Client: The target is a DUF2019 domain-containing protein from Duganella rivi: MKFLQSERETLIGFVKNAVDYCENIESGNSKAANLAEKRNNKIVAQLGDFSTDFLKPLLSYPSNSVRFVAAAHLMKTEVRDDAAKVLHNLARCPSGLMALSARAILDIYSNVS

My starting design is an 81-residue minibinder: MDEIEELYKEYKKLFKEAIKKLNKKERKEYKKYGKFIEDLWKRYEKYRKNKKISEETEDFMNFLKYLLLAAISMLREVLNR

Computed backbone of the complex, before any changes:
Amino acid sequence: MKFLQSERETLIGFVKNAVDYCENIESGNSKAANLAEKRNNKIVAQLGDFSTDFLKPLLSYPSNSVRFVAAAHLMKTEVRDDAAKVLHNLARCPSGLMALSARAILDIYSNVS
Amino acid sequence: MDEIEELYKEYKKLFKEAIKKLNKKERKEYKKYGKFIEDLWKRYEKYRKNKKISEETEDFMNFLKYLLLAAISMLREVLNR
Repeated sequence: MKFLQSERETLIGFVKNAVDYCENIESGNSKAANLAEKRNNKIVAQLGDFSTDFLKPLLSYPSNSVRFVAAAHLMKTEVRDDAAKVLHNLARCPSGLMALSARAILDIYSNVS
Repeated sequence: MDEIEELYKEYKKLFKEAIKKLNKKERKEYKKYGKFIEDLWKRYEKYRKNKKISEETEDFMNFLKYLLLAAISMLREVLNR
């Protein structure tokens, strides 16, 4: 699916923020990671009802960081099963905090009761 | 004592024992997990003092709870080696 010009600029920002988040998680810089997460939370909020359509293609993006962040946002939505498949795959990675975080997110929404 | 505080104390106890069984590379990696979790715990303590619960605060607390559960499970697997 092709994005409009304004959507391409939003995508570039979302991708950069997602990579920044995961790099700062892995380096242990929780302050910088929190700021990157906050910027993407704002993007998702500004997209409103369009957010699911914007994020769903990103489940196949060629970056584990982008797939992780997109899947985390989609776990609250009607495409939760597709997002969960991505998180299950990421939870099998040998690197630690993304895998651990993916397991945590899966457990939040798999055990919602 | 609340559930997240109980989990954090259990995590710290298990971390102390598990680190003795880890090789040098694993210790370095697991200490990064410990620093990240400790920073989230300190953020939780500040939220607890404010007593104001919002959707963003609730999402954070749920993430911290389940991250601690996953980390505890990981440490218990190390201890079973």

How does it sit?

Consultant: Every structure and binding outcome here is computed, not measured. On binder helix 2, Glu29 and Tyr33 hydrogen-bond to the backbone of target Gly96, Phe36 rests against target Ile25, Ser30 and Leu97, and Asp39 and Arg43 hydrogen-bond to target Ser30 and Asn34, respectively. On helix 3, Asn62, Phe63, Tyr66, Leu67 and Met74 cover the target helix from Leu100 to Ile108, while Asp59 forms a salt bridge with target Lys76.

Client: Following Lys32Met/Phe36Arg/Ala70Ile, how does the binder compare with the start?

Consultant: It is predicted to bind far worse, with no reliable pose. Binder Lys32 and Ala70 only graze the target, whereas Phe36 covers a largely hydrophobic patch. A charge there is plausibly costly, though the substitutions aren't separated.

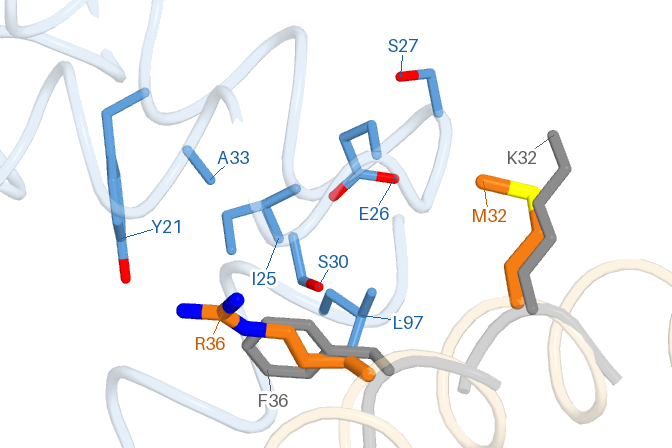
Phe36Arg and Lys32Met are overlaid on the earlier pose near target Ile25, Glu26 and Leu97, with old side chains gray, new ones orange and target residues blue. Here and below, any dashes link polar atoms that lie close in one sampled model; the text follows the consensus of the predictions, so the two can differ.

Client: How does binding shift, if at all, with Lys13Glu/Leu67Val/Ala70Glu?

Consultant: Predicted binding shifts sharply downward, and the placement becomes uncertain. Valine may fall short of target Leu100 and Ala104, which binder Leu67 reaches, while Glu70 would bring charge near that same Leu100. Binder Lys13 has no lasting contact to lose.

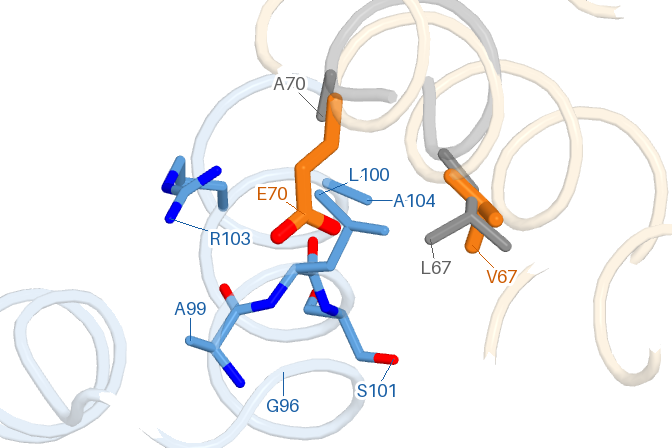
Ala70Glu and Leu67Val are overlaid on the earlier pose near target Leu100, Arg103 and Ala104.

Client: Does Asp39Ser impair binding?

Consultant: No, it improves predicted binding, and this mutant becomes the current lead. The aspartate hydrogen-bonds to target Ser30, which serine merely brushes, so contacts don't explain the gain. Perhaps a small neutral group is easier to shield from water.

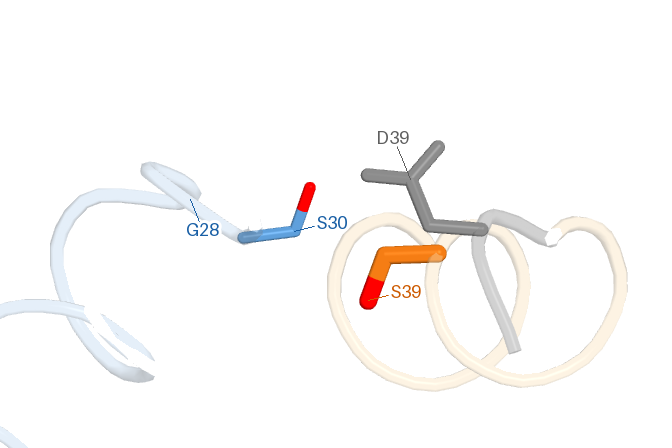
Asp39Ser is shown beside target Gly28 and Ser30.

Client: With Ala70Arg added, does the binder hold on as well as before?

Consultant: No, it is predicted to hold on far less well. The helix 3 alanine lightly touches target Leu100 and Arg103, and with arginine no dependable pose emerges. Fitting a long, charged side chain there may be difficult with this design's surrounding residues.

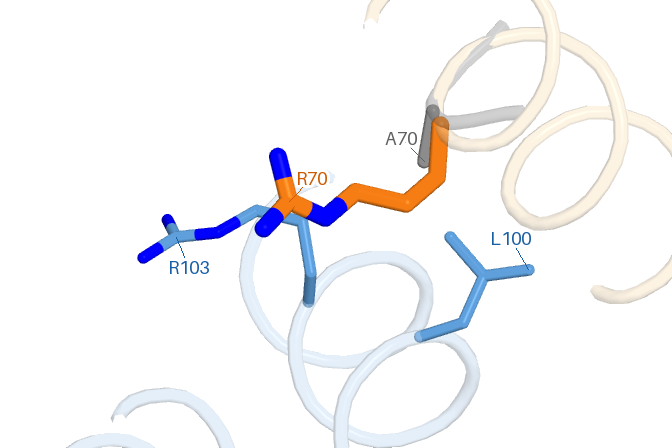
Ala70Arg is overlaid on the earlier pose near target Leu100 and Arg103.

Client: What happens to affinity with Tyr33Trp?

Consultant: Predicted affinity falls steeply. Tryptophan lies against target Leu97 and Leu100 but lacks tyrosine's hydrogen bond to the target Gly96 backbone. Binder Arg43 also loses its packing against target Asn34. The tyrosine hydroxyl probably helps anchor helix 2 at the target's loop.

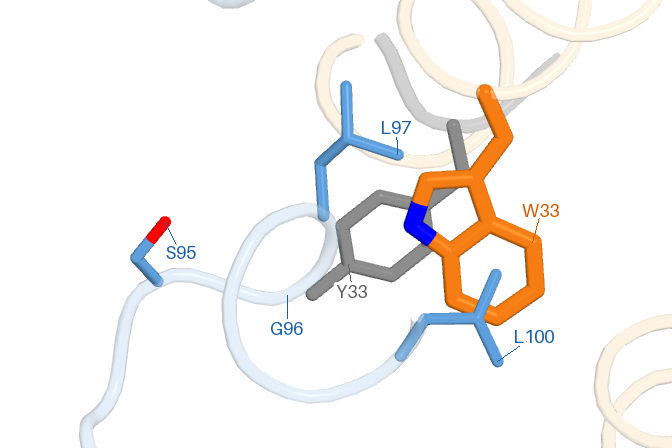
Tyr33Trp is shown with target Gly96, Leu97 and Leu100.

Client: If Phe63Tyr were made, would binding suffer?

Consultant: Yes, modelled binding suffers badly. Phenylalanine nestles against target Ser101, Ala104 and Ile105; tyrosine hydrogen-bonds to the serine but leaves the other two. Salt bridges from binder Arg43 and Asp59 to target Glu37 and Lys76 also disappear. Accommodating the hydroxyl may shift the binder.

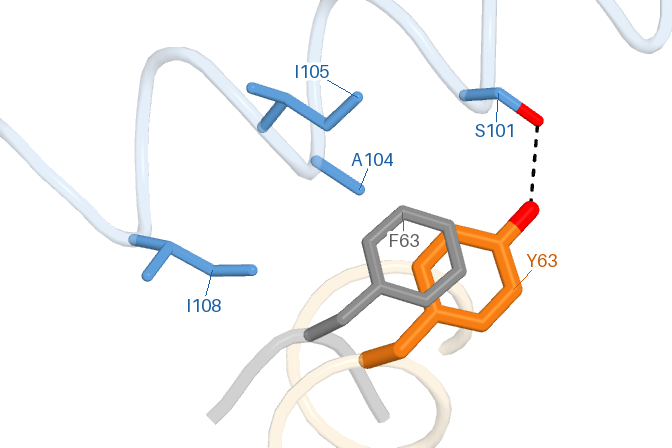
Phe63Tyr is shown with target Ser101, Ala104 and Ile105.

Client: Following Leu40Arg/Tyr66His/Ala70Arg, how does the mutant compare with the current lead?

Consultant: It is predicted to bind far better and becomes the current lead, retaining Ser39. On helix 2, Leu40 has no stable contact, but Arg40 hydrogen-bonds to target Tyr21 and forms a salt bridge with target Glu37. Binder His66 keeps tyrosine's contacts with target Ala104, Asp107 and Ile108, while Arg70 lies along target Arg103 and pairs with target Asp107. Elsewhere, binder Tyr33 reaches target Leu100 and Ser39 hydrogen-bonds to target Ser30, though Leu67 leaves target Ala104.

Since Ala70Arg alone fares poorly, its effect seems to depend on its companions. The smaller histidine may make room, or binder Arg40 may steady the pose.

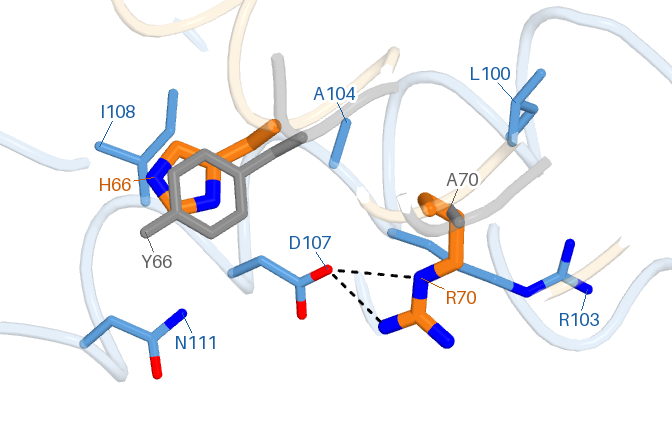
Tyr66His and Ala70Arg are shown with target Arg103, Ala104, Asp107 and Ile108.

Client: Does binding shift with Glu29Tyr?

Consultant: It shifts far downward in the prediction. Binder Glu29 now rests against target Ser95, and the mutant has no trustworthy pose. An aromatic ring may be too bulky beside that loop.

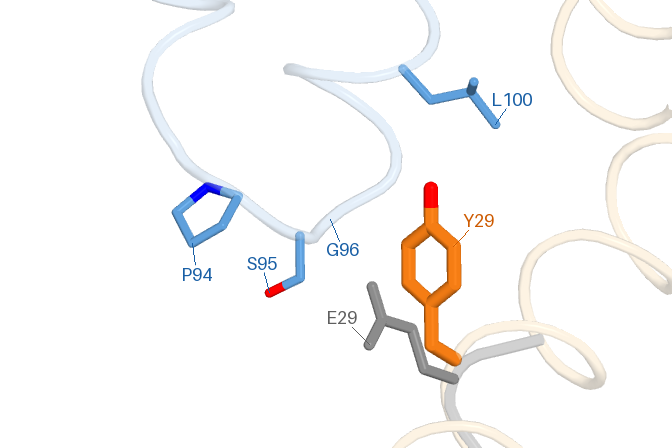
Glu29Tyr is overlaid on the earlier pose near target Pro94, Ser95 and Gly96.

Client: Does Arg40Leu/Arg43Tyr/Leu67Phe impair binding?

Consultant: Yes, computed binding is severely impaired, with no convincing placement. Both binder arginines that pair with target Glu37 are removed, presumably along with their hydrogen bonds to target Tyr21 and Asn34. Phenylalanine might also crowd target Leu100, so the blame can't be apportioned.

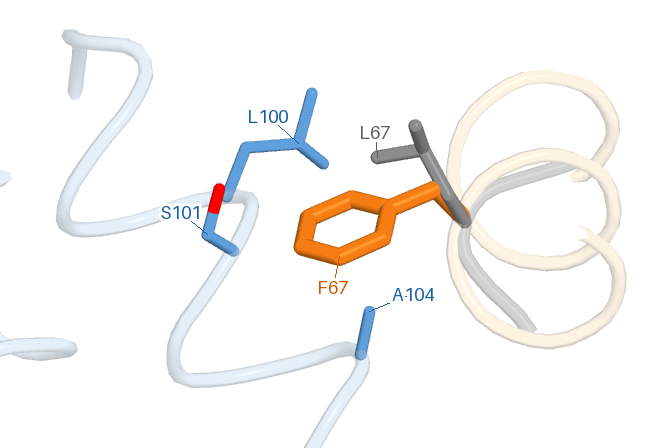
Leu67Phe is overlaid on the earlier pose near target Leu100, Ser101 and Ala104.

Client: Does the Ile37Thr/Thr57Ala/Leu75Tyr mutant hold on as well as the current lead?

Consultant: No, its predicted grip is much weaker. None of these positions consistently touches the target, before or after, so direct contacts offer no explanation. Binder Arg40 switches its hydrogen bond from target Tyr21 to Asn34, possibly reflecting altered packing between the binder's helices.

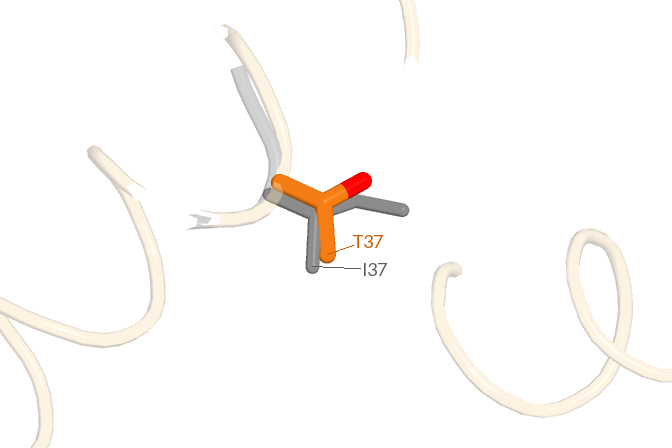
Ile37Thr is shown with no target residue close enough to draw.

Client: What happens to affinity when Lys9Glu is introduced?

Consultant: Predicted affinity holds about steady, and the current lead stays. Neither side chain at this helix 1 position engages the target, which probably explains why reversing the charge matters little.

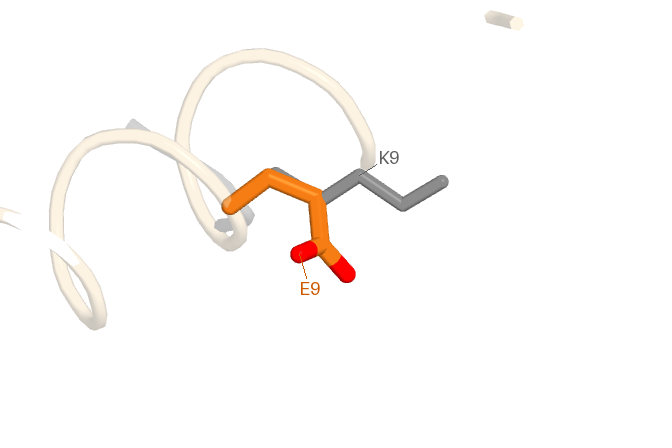
Lys9Glu is shown without any nearby target residue.

Client: Would binding suffer with Phe36Val/Arg40Glu/Glu55Phe?

Consultant: Yes, it is expected to suffer greatly, and no clear pose results. Valine offers target Ile25 and Leu97 less surface than phenylalanine, binder Glu40 would face the like charge of target Glu37, and Phe55 cannot keep glutamate's salt bridge to target Lys76. Any of these could contribute.

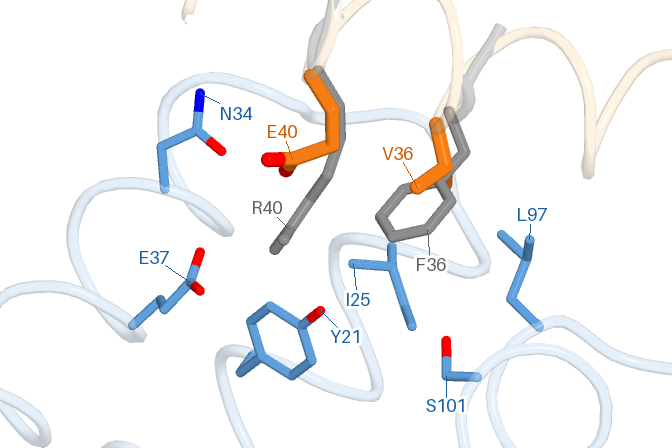
Phe36Val and Arg40Glu are overlaid on the earlier pose near target Tyr21, Ile25, Glu37 and Leu97.

Client: How does Lys35Ser/Ser39Leu/Arg70Lys compare with the current lead?

Consultant: It is predicted to bind far worse, without a settled pose. Binder Lys35 only skims target Gly28 and Ser30, but Leu39 adds bulk and removes the hydroxyl that bonds to the latter. Binder Lys70 stays positive, yet may not match arginine's fit against target Arg103 and Asp107. Their separate effects are unknown.

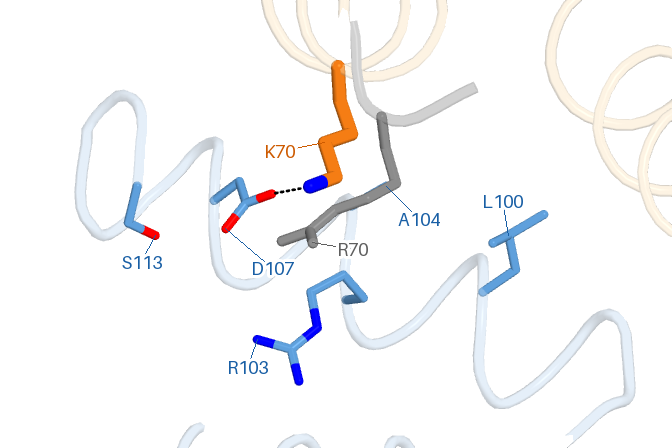
Arg70Lys is shown with target Leu100, Arg103 and Asp107.

Client: Is there any shift in binding with Glu6Lys?

Consultant: Essentially none is predicted, so the substitution isn't kept. This is another helix 1 position where neither charge finds a steady target partner.

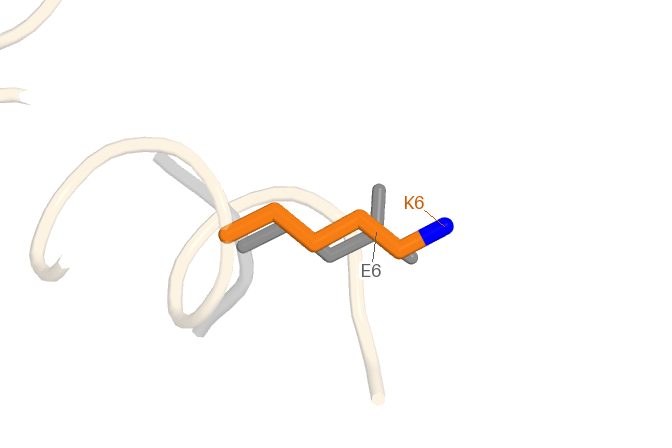
Glu6Lys is shown with no target residue in drawing range.

Client: Does Leu67Glu impair binding?

Consultant: Yes, predicted binding is heavily impaired, and the binder can't be placed reliably. The leucine sits against target Leu100, and burying a carboxylate beside that hydrophobic side chain is probably costly.

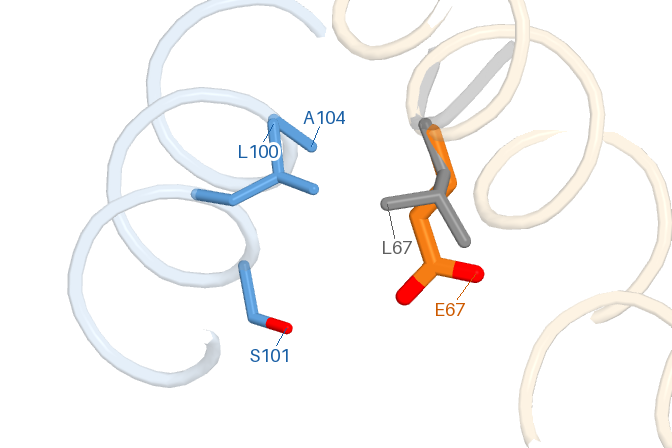
Leu67Glu is shown with target Leu100, Ser101 and Ala104.

Client: Does the Glu29Phe mutant still hold on as well?

Consultant: No, its modelled hold is far weaker. The ring contacts target Gly96 and Leu100 instead of Ser95, while binder Tyr33 and Leu67 lose their packing on target Gly96 and Leu100, respectively. Binder Ser39 switches its hydrogen bond from target Ser30 to Asn34, and Arg70 nears the like-charged target Arg103. The ring seems to displace useful contacts, despite a new hydrogen bond from binder Lys32 to the backbone of target Glu26.

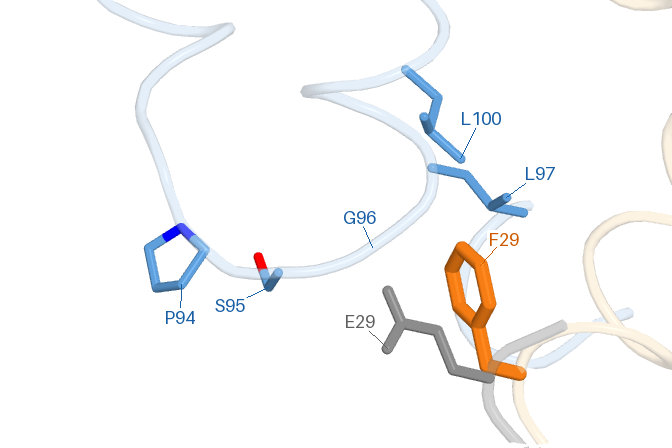
Glu29Phe is shown with target Ser95, Gly96 and Leu100.

Client: Which design is best overall?

Consultant: The one carrying Asp39Ser/Leu40Arg/Tyr66His/Ala70Arg, which has a confidently modelled interface and far better predicted binding than the start: MDEIEELYKEYKKLFKEAIKKLNKKERKEYKKYGKFIESRWKRYEKYRKNKKISEETEDFMNFLKHLLLRAISMLREVLNR

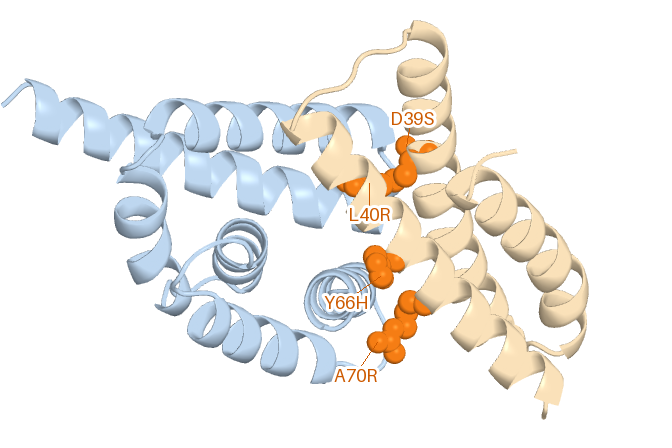
The final complex shows the target in pale blue and the binder in pale orange, with side chains that differ from the start as orange spheres.

Client: What does this target want from a binder?

Consultant: The predictions favor a closely fitted hydrophobic center: binder Phe36 against target Ile25 and Leu97, Phe63 against target Ala104 and Ile105, and Leu67 against target Leu100, with Tyr33 bonding to the target Gly96 backbone. Around it, they favor a small, polar Ser39 on the binder and, as a set, Arg40, His66 and Arg70, whose arginines meet target Glu37 and Asp107. Binder Arg43 also pairs with target Glu37, and Glu55 and Asp59 with target Lys76.

On the binder, they disfavor aromatics at 29, tryptophan at 33, tyrosine at 63, glutamate at 67, and Arg70 introduced alone. The two charge reversals on helix 1 appear harmless, but changes to helices 2 and 3 can weaken predicted binding even without touching the target.